# Mutating a nanobody against a Hymenobacter protein

The target is a carboxypeptidase regulatory-like domain-containing protein from Hymenobacter.

Target sequence: MLLSVAGFVSCNSERVTSSPSSLRGQEEVRFRAAPGSAPVLVGRVQVVDEAGRFPVAKALVSIDGQAHYTDAFGAYRVPVAPGKHQVVVEHTGMRPARTTVKVEPGDSVQVTFYLRHND

Starting nanobody, numbered sequentially along the chain: EVQLVESGGGLVQTGDSLRLSCAASGSTISNARLAWFRQAPGKQRELVARVFFADYEYYADFAKVRFTISRDTAKQTVYLQMSSLRPEDTAVYYCAVTISGTLYWGQGTQVTVSS

Computed backbone of the complex, before any changes:
């Protein structure tokens, strides 16, 4: 479950996004973990191409070598311990994305990945 | 030169089905990325459906249940099957294909759905 962010993603991003090709790699947003809850890595996987941005369902999201998969909306949510986590995102026909995400104690991280087609 | 020609549009009634065709010539579409877009009067062009890979299909919310994109590589034709049509589906429908990184557009076909 992604963080409910109706007000936080509502800046004029549609008009500001001048081209899908300007999106690269990933975007990270840190937020406070709910009291009593483990931190989470949440986010979406999208592919960016000449026609726009599209959610990528059933993308493999490997966190520290353990497999997780995006849902029909390209979303994932994985409880994690505080610390550094290796994240690799893959899908057939797309270039893999990989990054290290640091999760501070008491915080969670939203990471959205923007993949490209593998020509 | 790649050319795309849409056909199959017309005037139909609410609840009808309609199949749009997009005939491609000048290159194969077997490995192409495919799309249908539509543009209603006074509105921006919007995606209807997208296909990349052999079987990954993405549909806009209004199309998820009612529309199906497909291709027939033997006929070099892209299809959009539309069912349960509504007046708000009235638009010019455009076929678009990407071949080797180049995006090609058809001229569009009018679909008009009356009450």
């Amino acid at each position: 479950m992604l963080l409910s962010v109706a007000g936080f993603v509502s800046c004029n991003s549609e008009r500001v996004t001048s081209s899908p090709s300007s999106l690269r790699g990933q975007e990270e947003v840190r937020f406070r973990a709910a009291p009593g809850s483990a931190p989470v890595l949440v986010g979406r996987v999208q592919v960016v191409d000449e026609a726009g941005r599209f959610p990528v369902a059933k993308a493999l999201v490997s966190i520290d070598g353990q497999a997780h998969y995006t849902d029909a909306f390209g979303a994932y949510r994985v409880p994690v311990a505080p610390g550094k986590h290796q994240v690799v995102v893959e899908h057939t026909g797309m270039r893999p994305a990989r990054t290290t995400v640091k999760v501070e104690p008491g915080d969670s991280v939203q990471v959205t990945f923007y993949l490209r087609h593998n020509d | 030169e790649v050319q795309l020609v849409e056909s199959g549009g017309g005037l139909v009634q609410t609840g009808d089905s309609l199949r749009l065709s997009c005939a491609a010539s000048g290159s194969t579409i077997s490995n192409a990325r495919l799309a249908w877009f539509r543009q209603a009067p006074g509105k921006q062009r919007e995606l209807v459906a997208r296909v990349f890979f052999a079987d990954y299909e993405y549909y806009a919310d209004f199309a998820k249940v009612r529309f199906t994109i497909s291709r027939d590589t033997a006929k070099q034709t892209v299809y959009l099957q539309m069912s349960s049509l509504r007046p708000e589906d009235t638009a010019v429908y455009y076929c678009a294909v990407t071949i080797s990184g180049t995006l090609y557009w058809g001229q569009g076909t009018q679909v008009t759905v009356s009450s």

All structures and outcomes here are computed predictions, untested at the bench.

## Tyr56Asn, Ile99Arg, Ser100Arg and Leu103Phe

The first variant puts asparagine in place of Tyr56 in CDR2 and, in CDR3, arginine in place of both Ile99 and Ser100 and phenylalanine in place of Leu103. Tyr56 hydrogen-bonds to the backbone of target Pro55, Leu103 rests against target Glu50, and the other two make no lasting contact.

The result is a predicted gain, and this becomes the parent sequence. In a shifted pose, Asn56 hydrogen-bonds to the target's His91 and Ala57 backbone, the Arg100 backbone bonds to target Asp119, and Phe103 covers target Glu50 and Ala51. Together these probably outweigh the losses, including binder Arg50's salt bridge to target Glu50.

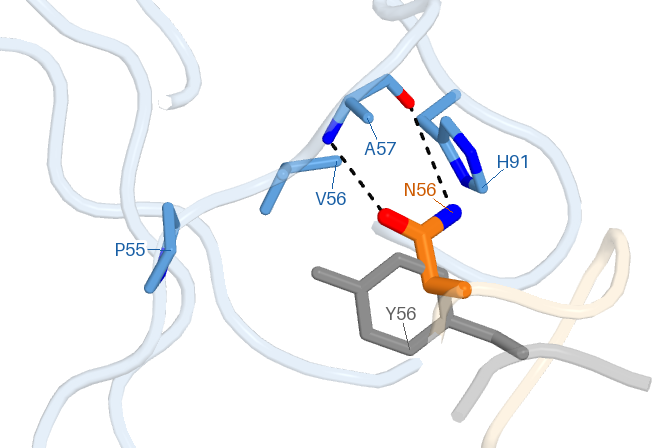
Asparagine (orange) in place of Tyr56 (gray), with target Pro55, Val56, Ala57 and His91 in blue. Each close-up shows one of several predicted models, with close polar atoms joined by dashes; the text counts only contacts that most of the models share.

## Arg33Gly, Ala54Leu and Phe103Leu

Next come glycine in place of Arg33 in CDR1, leucine in place of Ala54 in CDR2, and leucine in place of Phe103. Arg33 forms salt bridges with target Glu50 and Asp119, Ala54 grazes target His91, and Phe103 lies over target Glu50 and Ala51.

This variant is predicted to bind worse and is dropped. It has no reliable pose to inspect, but removing a positive charge from between two carboxylates is a plausible cause.

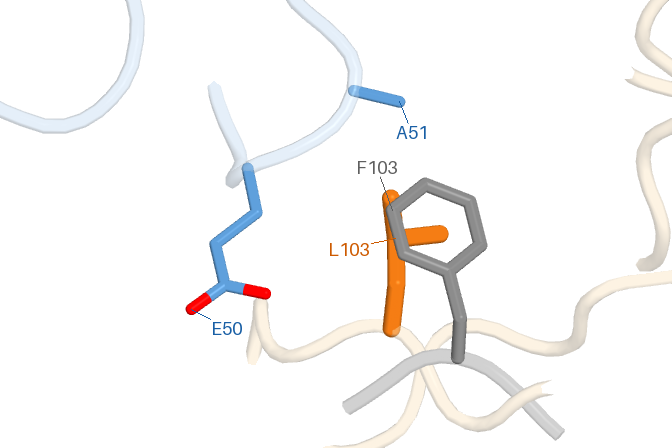
Leucine in place of Phe103, with target Glu50 and Ala51.

## Phe52Leu, Phe53Asn and Thr102Gln

CDR2 takes leucine in place of Phe52 and asparagine in place of Phe53, while CDR3 takes glutamine in place of Thr102. Phe52 contacts target Val47 and Met94, Phe53 lies along target Thr92 and Gly93, and Thr102 brushes target Glu50.

The combination is predicted to strengthen binding and is carried forward. Leu52 now meets target His117, while Asn53 and Gln102 make only glancing contacts. The benefit may be indirect: with two rings gone the pose shifts, binder Asp55 pairs with target Lys58, and the Arg100 backbone bonds to target Glu50.

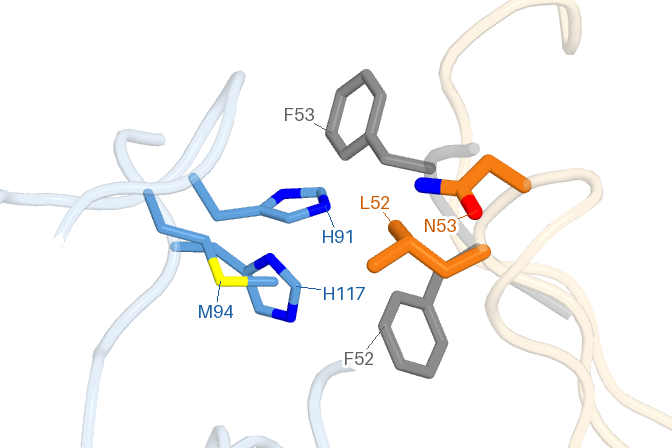
Leucine and asparagine in place of Phe52 and Phe53 near target His91, Met94 and His117, with the old binder overlaid on the new pose.

## Arg99Lys, Arg100Ala, Gly101Leu and Phe103Gln

Here CDR3 has lysine in place of Arg99, alanine in place of Arg100, leucine in place of Gly101 and glutamine in place of Phe103. In the parent sequence, residues 99 to 101 make backbone hydrogen bonds to target Glu50, Arg100 also holds target Asp119, and Phe103 covers target Glu50 and Ala51.

A large predicted loss leaves the parent sequence standing. Lys99 and Ala100 disengage, Gln103 hardly reaches target Glu50, and Leu101 leans on target Asp119. Replacing glycine may reshape the loop, although the missing arginines and ring could matter as much.

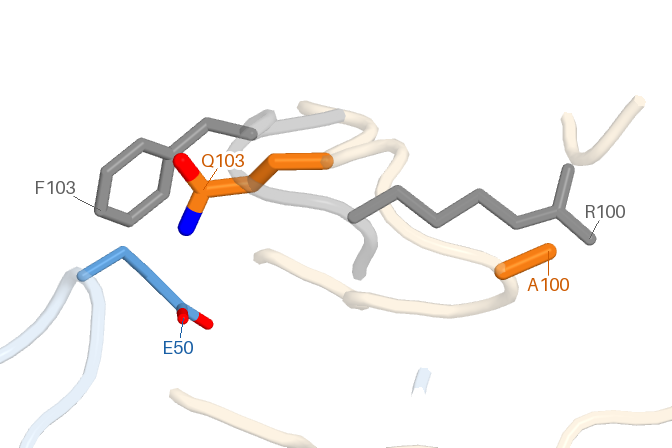
Alanine and glutamine in place of Arg100 and Phe103 near target Glu50, with the old binder overlaid on the new pose.

## Asn53Met, Tyr58Val and Arg99Gly

This variant carries methionine in place of Asn53, valine in place of Tyr58 in CDR2, and glycine in place of Arg99. Asn53 skims target His91, Tyr58 sits against target Phe54, and the Arg99 backbone bonds to target Glu50.

The mutations are predicted to be strongly deleterious and are discarded. No convincing complex emerges; valine may be too short to replace the aromatic packing, but its effect is not isolated.

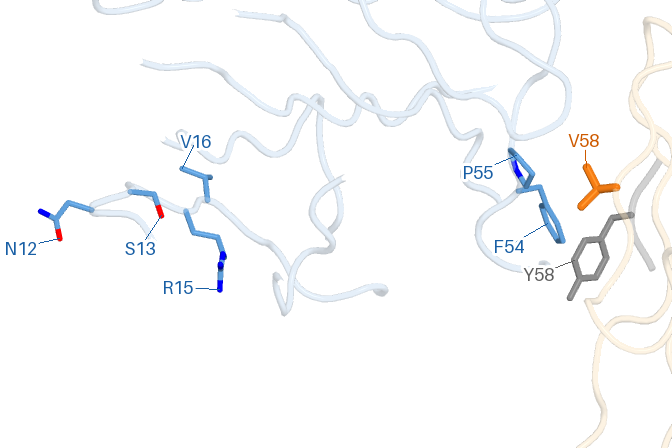
Valine in place of Tyr58, with target residues including Phe54 and Pro55.

## Arg33Asn, Leu52Ile, Thr98Asp and Arg99Tyr

The mutations are asparagine in place of Arg33, isoleucine in place of Leu52, aspartate in place of Thr98 in CDR3, and tyrosine in place of Arg99. Leu52 touches target His117, and the other three all engage target Glu50, Thr98 by hydrogen bonding and packing.

Binding is predicted to weaken sharply, so none is kept. The pose is uncertain, but removing a positive charge and adding a negative one beside target Glu50 would be expected to cause repulsion.

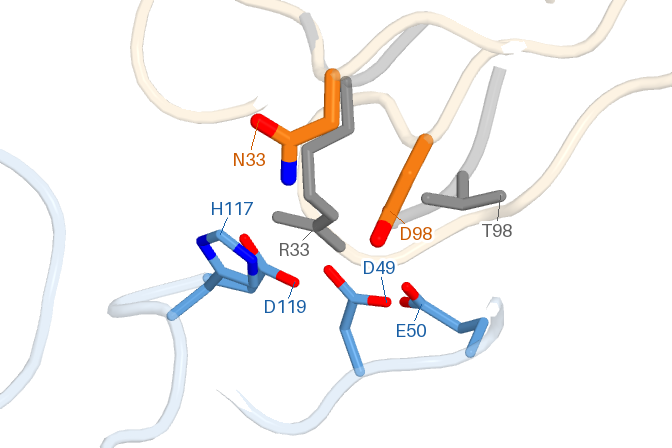
Asparagine and aspartate in place of Arg33 and Thr98, overlaid on the earlier pose with target Asp49, Glu50, His117 and Asp119.

## Asn53His, Asp55Pro and Asn56Arg

CDR2 now receives histidine in place of Asn53, proline in place of Asp55 and arginine in place of Asn56. Asn53 lightly touches target His91, Asp55 pairs with target Lys58, and Asn56 bonds to the backbone of target Ala57.

The variant is predicted to bind far worse and is set aside. Its placement is unresolved. Losing an acid and adding a base near target Lys58 is probably unfavorable, and proline could also distort the loop.

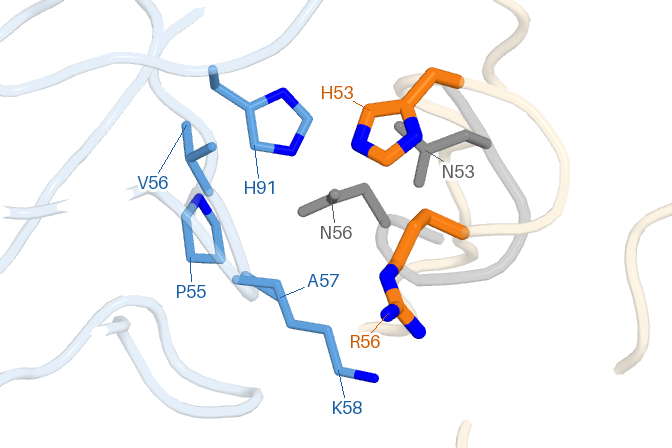
Arginine and histidine in place of Asn56 and Asn53, with target Pro55 through Lys58 and His91.

## Leu52Phe, Thr98Ser and Arg99Ile

Phenylalanine returns in place of Leu52, with serine in place of Thr98 and isoleucine in place of Arg99. Leu52 contacts target His117, while Thr98 and the Arg99 backbone hydrogen-bond to target Glu50.

The predicted loss is large, and the parent sequence stays. Phe52 packs broadly against target Val47, Asp49, Phe54 and His117, and Ser98 keeps the hydrogen bond, but Ile99 loses touch. As the pose moves, Arg33 gives up target Glu50, and Arg100 loses its backbone bonds to target Glu50 and Asp119. Extra packing apparently cannot repay those polar contacts.

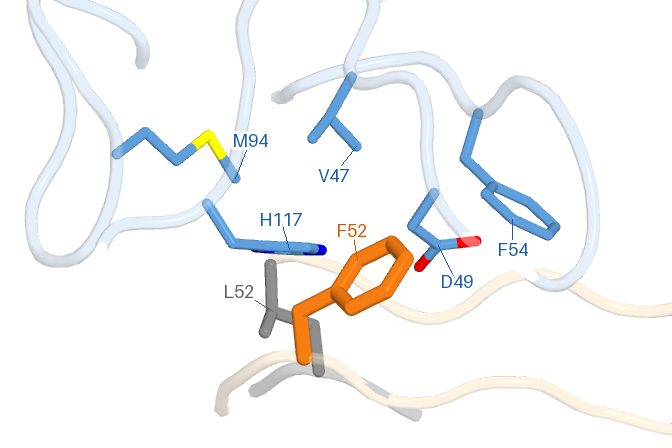
Phenylalanine in place of Leu52, with target Val47, Asp49, Phe54, Met94 and His117.

## Tyr58Arg, Arg100Ile and Phe103Leu

This set puts arginine in place of Tyr58, isoleucine in place of Arg100 and leucine in place of Phe103. Tyr58 rests on target Phe54, Arg100 bonds to target Glu50 and Asp119, and Phe103 covers target Glu50 and Ala51.

It is predicted to weaken binding greatly and is not retained. Without a trustworthy pose the cause is open, though losing two packing rings is a reasonable suspect.

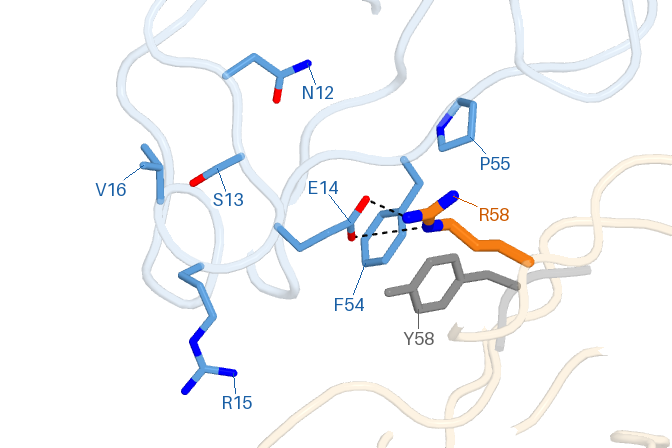
Arginine in place of Tyr58, with target Asn12 through Val16, Phe54 and Pro55.

## Arg50Pro

The sole mutation is proline in place of Arg50, a CDR2 residue that forms a salt bridge with target Asp49 and lies against target Phe54.

Proline is predicted to be highly deleterious, so arginine stays. No dependable binding mode appears. Proline cannot make the salt bridge and, lacking a backbone NH, may also disturb the local fold.

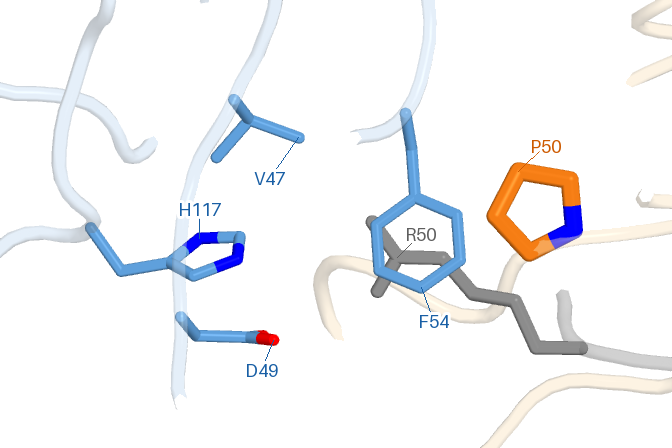
Proline in place of Arg50, with target Val47, Asp49, Phe54 and His117.

## Ala32Tyr, Glu57Ile and Thr98Ser

This variant has tyrosine in place of Ala32 in CDR1, isoleucine in place of Glu57 in CDR2, and serine in place of Thr98. Only Thr98 steadily touches the target, at Glu50.

It is predicted to bind better and becomes the parent sequence. Ser98 preserves threonine's contacts, while Tyr32 and Ile57 make no steady ones. Arg99 settles against target Asp119, and residues 99 to 101 lose their backbone bonds to target Glu50, which therefore seem dispensable. The contacts do not explain the gain, although shedding a negative charge may help against this acidic site.

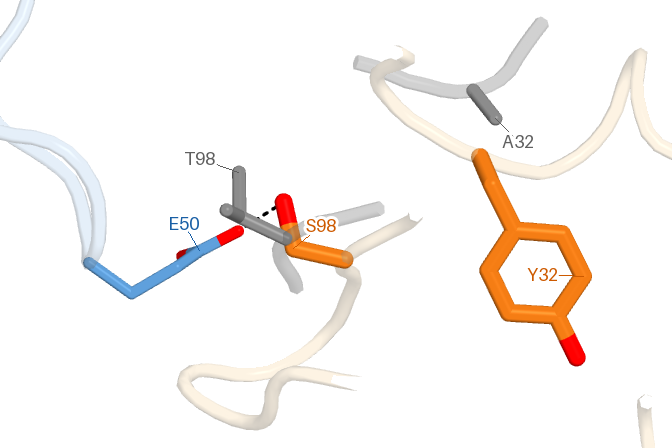
Serine and tyrosine in place of Thr98 and Ala32, with target Glu50.

## Ser98Phe

Now phenylalanine goes in place of Ser98, which sits against target Glu50 and hydrogen-bonds to it.

The outcome is a large predicted loss, and serine is retained. Phe98 still touches target Glu50, but the hydrogen bond is gone and the pose shifts. Arg33 loses a salt bridge to target Asp49, while Arg99's packing and Arg100's backbone bond at target Asp119 disappear. The position seems to need a small hydroxyl side chain.

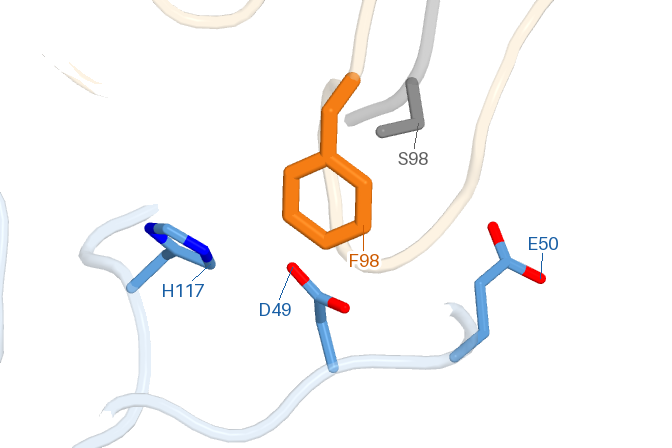
Phenylalanine in place of Ser98, with target Asp49, Glu50 and His117.

## Arg50Met

With methionine in place of Arg50, a long neutral side chain replaces one that pairs with target Asp49 and contacts target Phe54.

This is predicted to weaken binding and is not adopted. Met50 packs against target Ala51 and Phe54, and Arg33 and Asn53 gain hydrogen bonds to target His117 and His91, respectively. Since packing survives, the missing salt bridge is the likely cost.

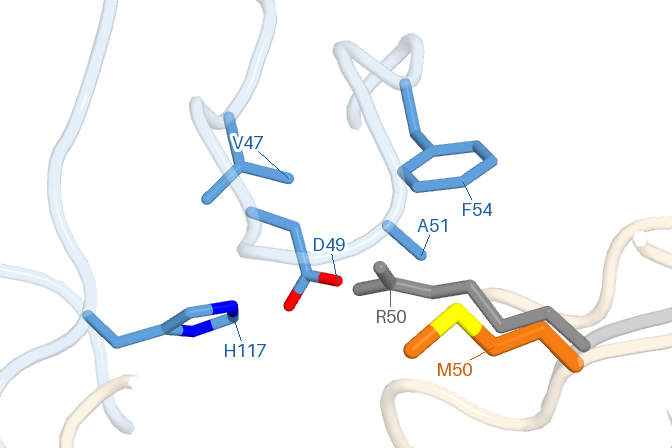
Methionine in place of Arg50, with target Val47, Asp49, Ala51, Phe54 and His117.

## Leu34Pro

CDR1 takes proline in place of Leu34, which has no persistent contact with the target.

The mutation is predicted to be beneficial and joins the parent sequence. Pro34 makes no steady contact either, but Arg33 gains a hydrogen bond to target His117 and Arg50 regains its salt bridge to target Glu50. Leu52 trades target His117 for Val47, and Asp55 loses its salt bridge to target Lys58. Proline may act by holding neighboring Arg33 in a useful orientation.

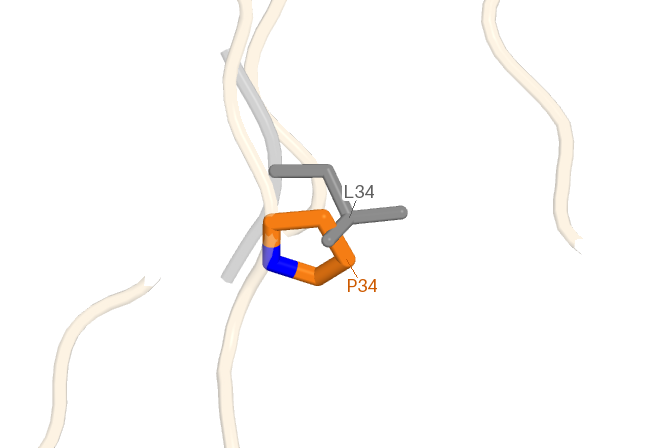
Proline in place of Leu34, with no target residue near enough to draw.

## Arg33Asn

Asparagine in place of Arg33 now comes alone. This arginine forms salt bridges with target Asp49, Glu50 and Asp119, and both touches and hydrogen-bonds to target His117.

The variant is predicted to bind much worse and is dropped. Asn33 holds none of these contacts, the pose changes, and Arg50 loses its salt bridge to target Glu50. A short, neutral amide presumably lacks the reach and charge to gather three carboxylates.

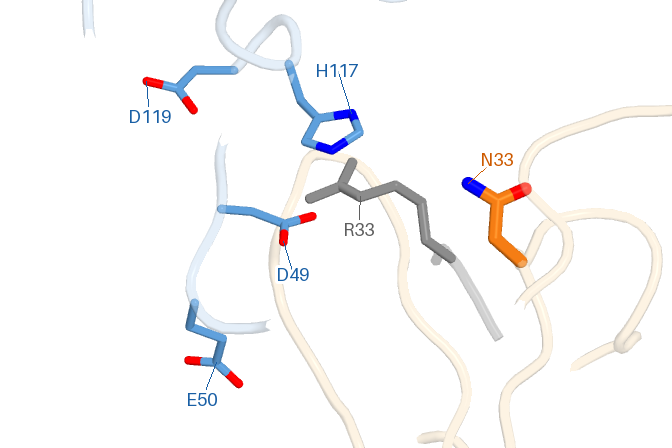
Asparagine in place of Arg33, with target Asp49, Glu50, His117 and Asp119.

## Arg33Phe, Tyr58Asp and Arg99Lys

Here phenylalanine stands in place of Arg33, aspartate in place of Tyr58 and lysine in place of Arg99. Arg33 engages the target's three acids, Tyr58 meets target Phe54, and Arg99 leans on target Asp119.

A steep predicted loss leaves the parent sequence unchanged. No pose is well supported. Losing Arg33 could be enough, given the single mutation there, and aspartate is a poor partner for a phenyl ring.

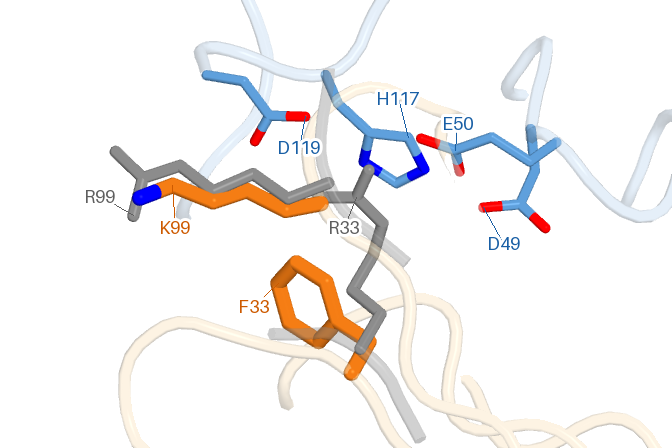
Phenylalanine and lysine in place of Arg33 and Arg99, overlaid on the earlier pose with target Asp49, Glu50, His117 and Asp119.

## The resulting nanobody and what the target favors

The best design overall is the variant that introduces Pro34: EVQLVESGGGLVQTGDSLRLSCAASGSTISNYRPAWFRQAPGKQRELVARVLNADNIYYADFAKVRFTISRDTAKQTVYLQMSSLRPEDTAVYYCAVSRRGQFYWGQGTQVTVSS

It carries Tyr32, Pro34, Leu52, Asn53, Asn56, Ile57, Ser98, Arg99, Arg100, Gln102 and Phe103. Its interface is confidently modelled, and it is predicted to bind far better than the starting nanobody.

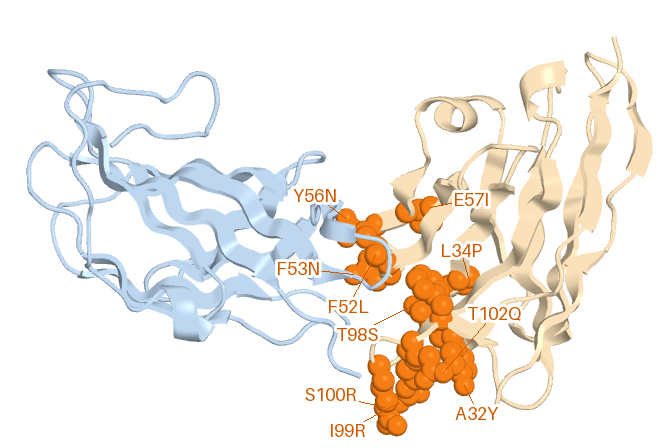
The final complex, with the target pale blue, the binder pale orange and the mutated side chains as orange spheres.

Above all, the predictions favor positive charge facing the target's Asp49, Glu50 and Asp119. Single mutations support arginines at binder positions 33 and 50, and a small hydroxyl at 98 to hydrogen-bond with target Glu50. They also favor proline at 34, just off the interface.

Grouped mutations give softer support to the rest. They favor rings at binder position 58, against target Phe54, and at 103, over target Glu50 and Ala51. They also favor leucine at 52 beside target Val47 and Phe54, short polar residues at 53, 55 and 56 toward target Ala57, Lys58 and His91, and arginines at 99 and 100 along target Asp119.

The changes to avoid, on these predictions, are neutralizing binder Arg33 or Arg50, putting bulk or probably an acid at 98, and adding hydrophobic contact at the expense of the bonds to the target's acidic cluster.